Designing a minibinder against an Acinetobacter DUF4214 domain-containing protein

A leucine on one of the target's helices stands out at this site, lying where two helices of the starting binder come together. The target is a DUF4214 domain-containing protein from Acinetobacter, possibly just one domain of it, and the binder is a three-helix protein of 80 residues. Every structure and binding outcome here is computed, and none has been measured.

Target sequence: MTTLINIPKMLQYWGTPFVTILYRCFLNREPDPEGLKYYLGRLEQGIDRLTIIEQMLKSAETKLHFNQKDLTLIRLDVQRLKALSISGYLPVVRLFSTSMPKNQRILMNRLTELQFKLESNDIPKREHFLSTHSISFEKLKLVRNKNIKSLPLATATLNDKEQKLFNEIIKQL

Starting binder: ELEELIRRLLKIGRELMAKFKDNPDSPEYQIVVDVFAAAAAAFFSFYSSGGGGADEEEEEELKEELEDVIEDFEELLELA

A model of the two together, with the target as the first chain:
Amino acid sequence: MTTLINIPKMLQYWGTPFVTILYRCFLNREPDPEGLKYYLGRLEQGIDRLTIIEQMLKSAETKLHFNQKDLTLIRLDVQRLKALSISGYLPVVRLFSTSMPKNQRILMNRLTELQFKLESNDIPKREHFLSTHSISFEKLKLVRNKNIKSLPLATATLNDKEQKLFNEIIKQL
Amino acid sequence: ELEELIRRLLKIGRELMAKFKDNPDSPEYQIVVDVFAAAAAAFFSFYSSGGGGADEEEEEELKEELEDVIEDFEELLELA
């Protein structure tokens, strides 16, 4: 049985909701006061949420809740999202706001904390973020097809060496 | 060098795709193909937009990402 986490769904949240979802998804518990303070502090410094997810994936407690294969697959999914963020010069391949400038990330976290204090909204449970095998793969297939179509083909500024390397990559897809 | 990292990624990705291709609906195959496609898109976006003269900070970020992907691919190959 493969247990995967829907990282793009997690990235819809900021501030305390994001940290709560982080703990529920990877540690299957609510954040303790010290853990909440620590990760909220990192968010207030502008550390992006993918980096925080990577940190949680490396923790010993997370390893108790996932077998090693599932953790490796989740880490690879996070690396996919980081790679798409790096290629952000092409708007069509920027899928998520993880490439948002640092000042905007800080603002989003502060606004979320103020809103959370005012409204006490329910934070989604772990089950909301579990990827079912078929649903998760349908979303991955859509992103893969879009990425393949956006790869440069014969119109690029590529030299002969780069073109050969590009052709080798396309062959494997 | 970025070229060396891409060649390593091609080698390991080819091995993983061959290992899992008999189960194309498996999470292993789909994630490997999607990660490989995303890394390829990042690589060619880097060269297409910068013409090989891109920001050193962006090049270092791409190298770190490729190294991380290679490490996770190697681990997945061992576990499979």

That leucine is target L76. Binder helices 2 and 3 cover it and the stretch from target Q68 to S87, while helices 1 and 2 meet target L165, F166 and I169. Each candidate makes its swaps in the best design so far and is compared with it.

The first candidate swaps A to M at position 41 in helix 2 and E to I at position 58 in helix 3. A41 only grazes target S87 and L151, and E58 has no lasting contact. Predicted binding is improved, and both swaps are kept. M41 reaches target N147, I148 and L151, while I58 brushes target I86. The longer methionine plausibly fills space that alanine leaves empty, though neither swap is tested alone.

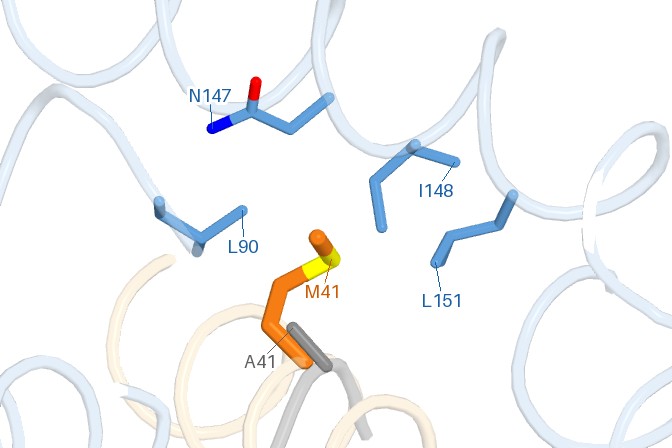
A to M at position 41 near target N147, I148 and L151, with the old side chain gray, the new one orange and target residues blue. The close-ups each come from a single predicted structure, whose polar contacts are dashed; the description keeps to bonds found in a majority of the models.

Next come D to N at position 34, F to L at position 36 and Y to A at position 47. D34 forms a salt bridge with target R144, F36 rests on target I169, Q172 and L173, and Y47 touches target E162. Predicted affinity increases, so all three are carried forward. N34 lies against target R80 and F137, L36 keeps only I169, and A47 has no regular partner. These contacts do not readily explain the gain, but the salt bridge and both rings appear dispensable in this combination.

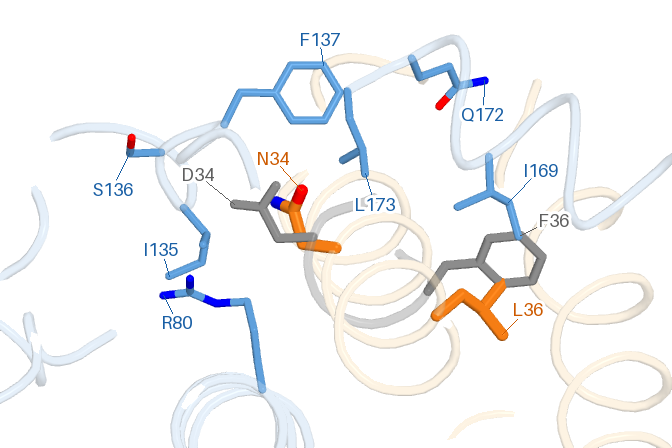
D to N at position 34 and F to L at position 36, with target R80, F137, I169 and Q172.

Another candidate combines R to N at position 7, E to Y at position 28 and A to E at position 38. R7 skims target T157, L158 and E162. E28 pairs with target K69 and touches L73, and A38 sits against target R80 and L84. Predicted binding is sharply reduced, and the swaps are dropped. The binder cannot be placed reliably. Losing the K69 salt bridge or forcing a glutamate into alanine's space could each be responsible.

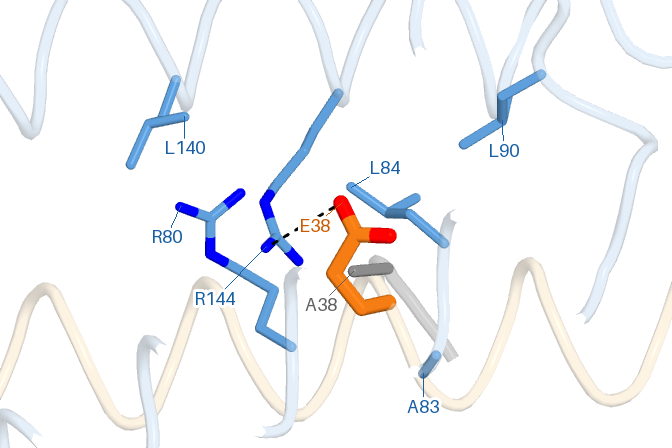
A to E at position 38, with target R80, A83 and L84.

I to Y at position 31 is tried with E to S at position 75. I31 nestles against target L73, L76 and I135, while E75 hydrogen-bonds to target Q68 and T72 and forms a salt bridge with R75. The pair is computed to be highly unfavorable and is discarded. No dependable bound arrangement emerges. Tyrosine may be too bulky for the leucine patch, and serine is probably too short to replace glutamate's polar links.

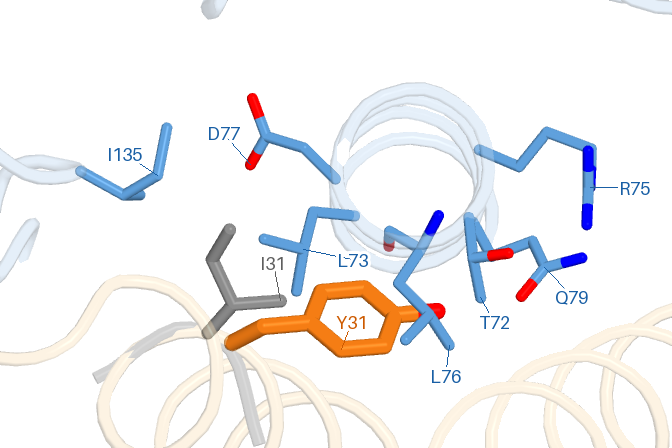
I to Y at position 31, overlaid on the earlier design's pose, with target L73, L76 and I135.

The next candidate swaps R to F at position 7 and D to F at position 68. R7 has only its faint contacts around target L158, and D68 sits near the like charge of target E54. Predicted affinity decreases greatly, and neither swap is kept. F7 lies on target T157, L158 and E162, and F68 on target Q79, but binder A42 loses target I86 and binder E65 loses Q79. The rings may gain their contacts by disturbing the fit nearby.

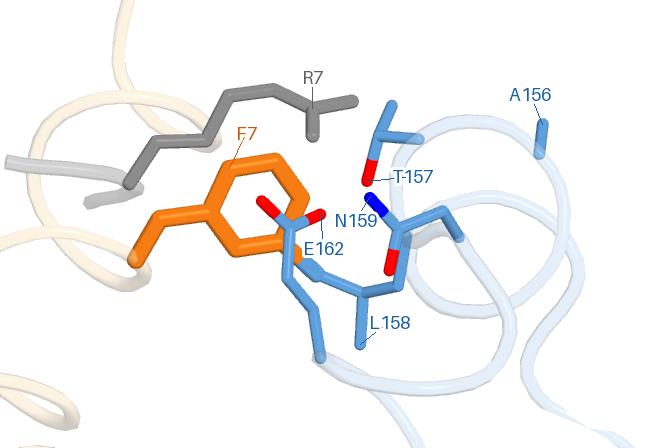
R to F at position 7, with target T157, L158 and E162.

D to L at position 72 is made alone. D72, in helix 3, forms a salt bridge with target R75 and touches target L76. Predicted binding is improved, and the swap joins the best design so far. L72 rests on both R75 and L76, probably suiting the nonpolar stem of the arginine and the neighboring leucine better than a carboxylate does. The gain comes even though binder E65 and E75 also lose their salt bridges, to target K82 and R75 respectively.

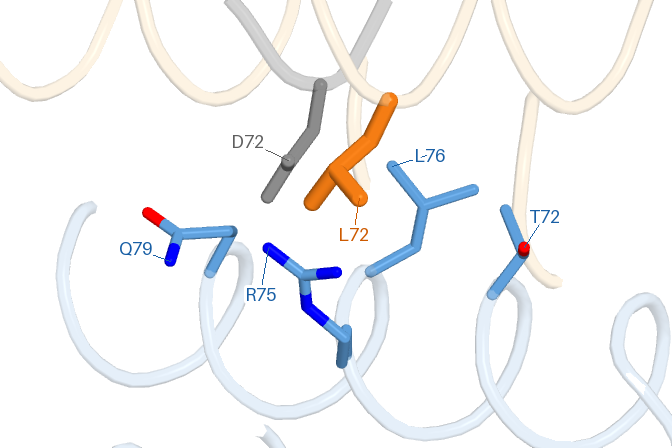
D to L at position 72, with target T72, R75, L76 and Q79.

M to S at position 41 then accompanies E to D at position 65. M41 contacts target N147 and L151, and E65 lies along target Q79, A83 and I86. This candidate is computed to be unfavorable and is set aside. S41 just reaches target S87, while D65 turns to a salt bridge with target K82. Both residues give up their former contacts, and the new charge pair seems not to compensate.

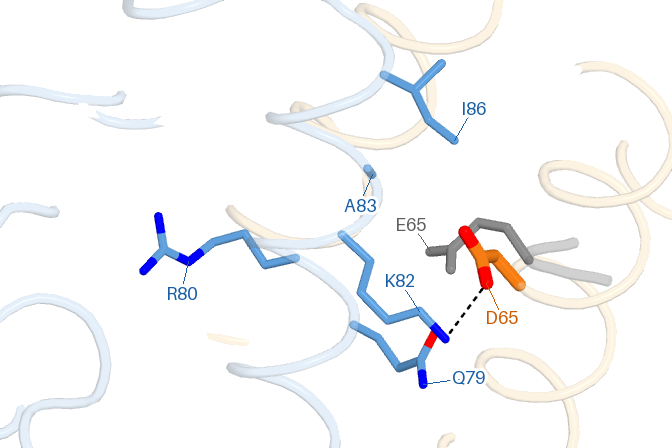
E to D at position 65, with target Q79, K82, A83 and I86.

The following swaps are L to Y at position 10 and I to T at position 31. L10, in helix 1, leans on target L165 and I169, and I31 now meets target L73, L76 and F137. Predicted binding is heavily reduced, so both are left behind. The complex has no trustworthy geometry. Each swap puts a hydroxyl group against a nonpolar surface, and this candidate cannot separate their effects.

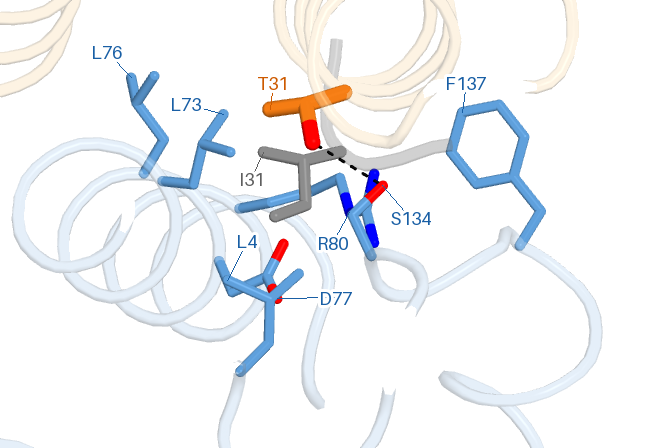
I to T at position 31, with target L73, L76 and F137.

E to Q at position 65 is paired with L to R at position 76. E65 contacts target Q79, A83 and I86, and the binder's own L76 touches target L73. Predicted affinity decreases steeply, and the pair is not retained. How the binder would sit is uncertain. An arginine facing the target's leucine patch is the more obvious suspect, but the glutamine is not cleared.

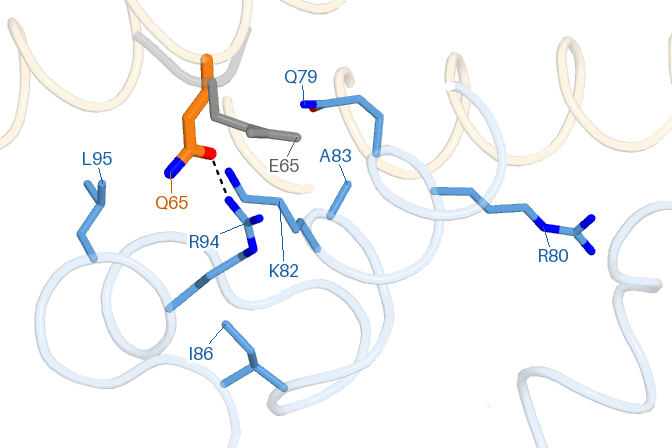
E to Q at position 65, with target Q79, A83 and I86.

A single swap, F to L at position 44, changes a helix 2 residue that rests on target L158 and F166. Predicted binding is essentially unchanged, and F44 stays. L44 contacts target L151 instead, which suggests that this nonpolar region accommodates either side chain.

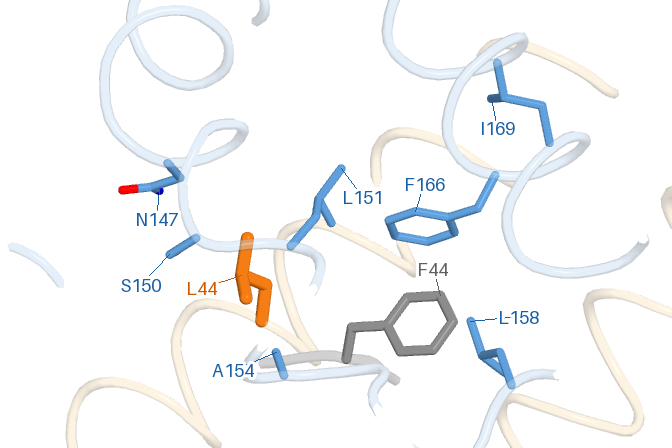
F to L at position 44, with target L151, L158 and F166.

I to T at position 31 returns, this time alone, replacing the residue that touches target L73, L76 and F137. It is computed to be strongly unfavorable, and I31 remains. Again no credible bound structure is found. Threonine is branched like isoleucine but smaller and polar, so the patch likely needs a well-fitted hydrocarbon side chain. This swap could by itself account for the earlier result with tyrosine at position 10.

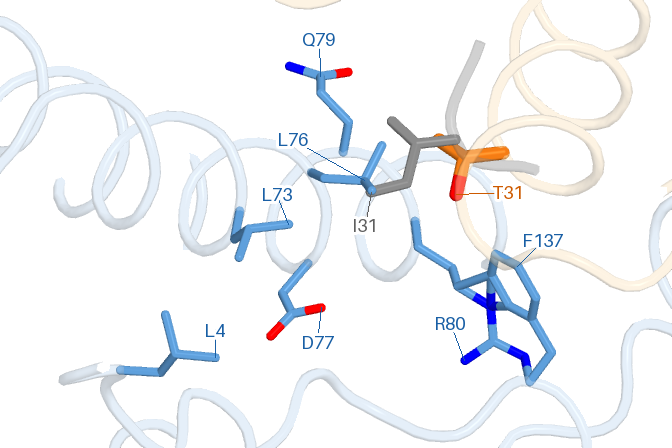
I to T at position 31, with target L73, L76, R80 and F137.

Another candidate swaps L to A at position 10, E to M at position 28 and Q to F at position 30. L10 contacts target L165 and I169, E28 has its salt bridge to target K69 and touches L73, and Q30 meets target F137. Predicted binding is greatly reduced, and none of the swaps is kept. With the binder's placement unresolved, a gap at position 10, the lost charge pair and crowding at position 30 all remain possible causes.

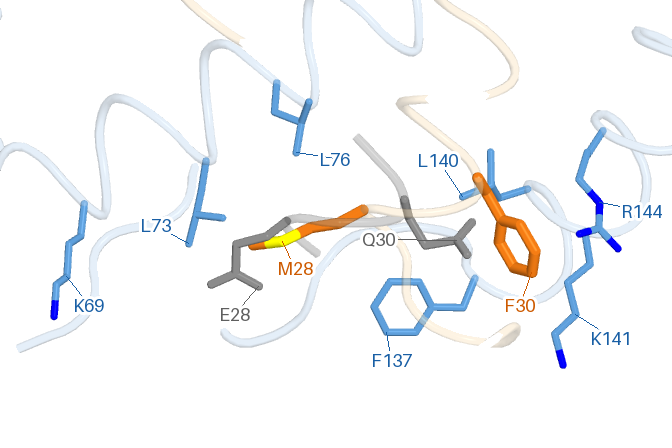
Q to F at position 30 and E to M at position 28, with target K69, L73 and F137.

E to N at position 65 comes with V to I at position 69. E65 lies along target Q79, A83 and I86, and V69 also touches Q79. Predicted affinity increases, and both swaps are adopted. N65 hydrogen-bonds to the side chain and backbone of Q79 while keeping A83 and I86, and I69 stays against Q79. Asparagine may combine a suitable length with a hydrogen-bond donor, whereas aspartate lacks the donor and glutamine is longer. All three were tried with other swaps, so this reading is tentative.

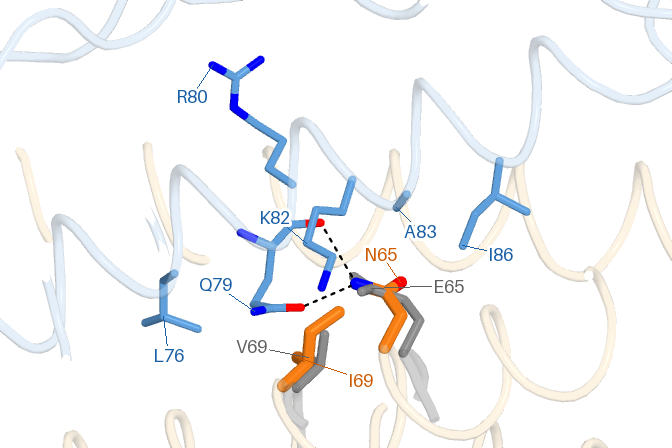
E to N at position 65 and V to I at position 69, with target Q79, A83 and I86.

Next are P to V at position 27, G to S at position 51 and G to E at position 52. P27 touches target T2 and L4, and the two loop glycines make no sustained contact. Predicted binding is about the same, and the swaps are not carried forward. V27 retains L4, while S51 and E52 stay clear of the target, so little changes at the interface.

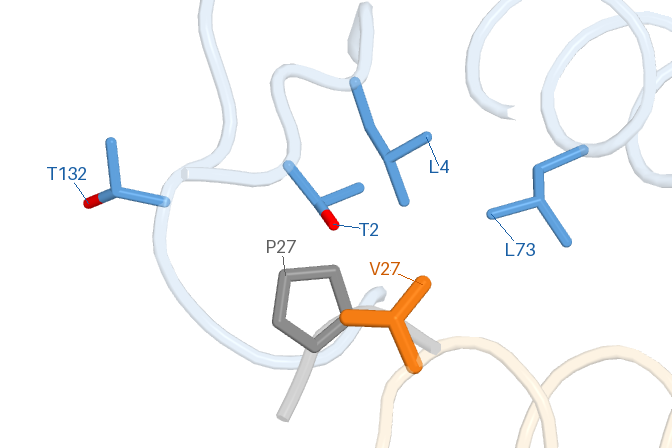
P to V at position 27, with target T2 and L4.

E to Y at position 3 is combined with A to S at position 38. E3 lightly brushes target K161, and A38 sits against target R80 and L84. Predicted affinity is effectively unchanged, and the best design so far stands. Y3 touches and hydrogen-bonds to target E162, to no evident benefit. S38 keeps alanine's contacts, consistent with room for a small side chain.

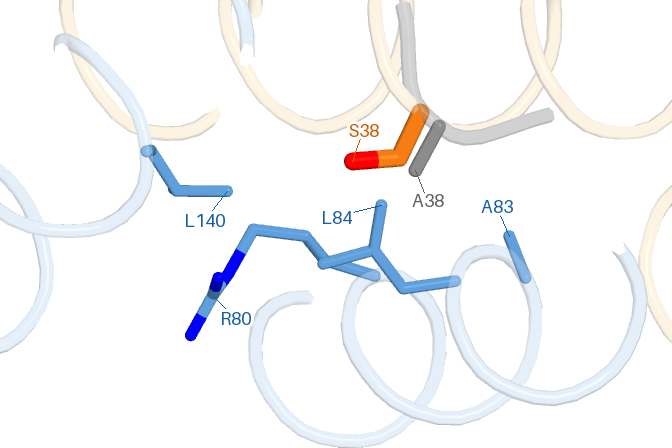
A to S at position 38, with target R80, A83 and L84.

The best design overall is the one made by the swaps to N65 and I69, which also carries N34, L36, M41, A47, I58 and L72. Its predicted binding is greatly improved over the start, and its interface is modelled with confidence.

Final binder: ELEELIRRLLKIGRELMAKFKDNPDSPEYQIVVNVLAAAAMAFFSFASSGGGGADEEIEEELKENLEDIIELFEELLELA

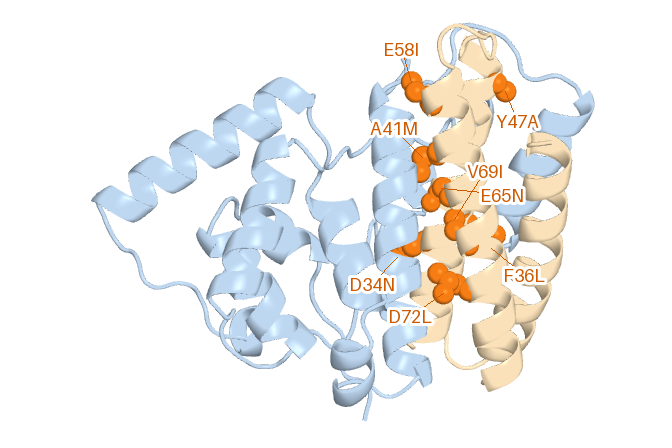
The whole final complex, with the target pale blue, the binder pale orange and side chains that differ from the start as orange spheres.

The predictions favor nonpolar cover over target L73 and L76. The clearest evidence is for isoleucine over threonine at binder position 31 and leucine over aspartate at position 72, with binder V35, F73 and L76 completing the patch. Position 44 accepts phenylalanine or leucine. Evidence from combined swaps supports asparagine at 65 and isoleucine at 69 beside target Q79, methionine at 41, a small residue at 38, leucine at 10 against target L165 and I169, and glutamates at 28 and 75 for their polar links to target K69, Q68 and T72.

The predictions argue against polar or charged groups on the leucine patch and, less firmly, against aromatic rings at positions 7, 10, 28, 30, 31 and 68, all of which appeared only in combination. Salt bridges are not worth keeping at any cost, since predicted binding improves in candidates that give up those at positions 34 and 72.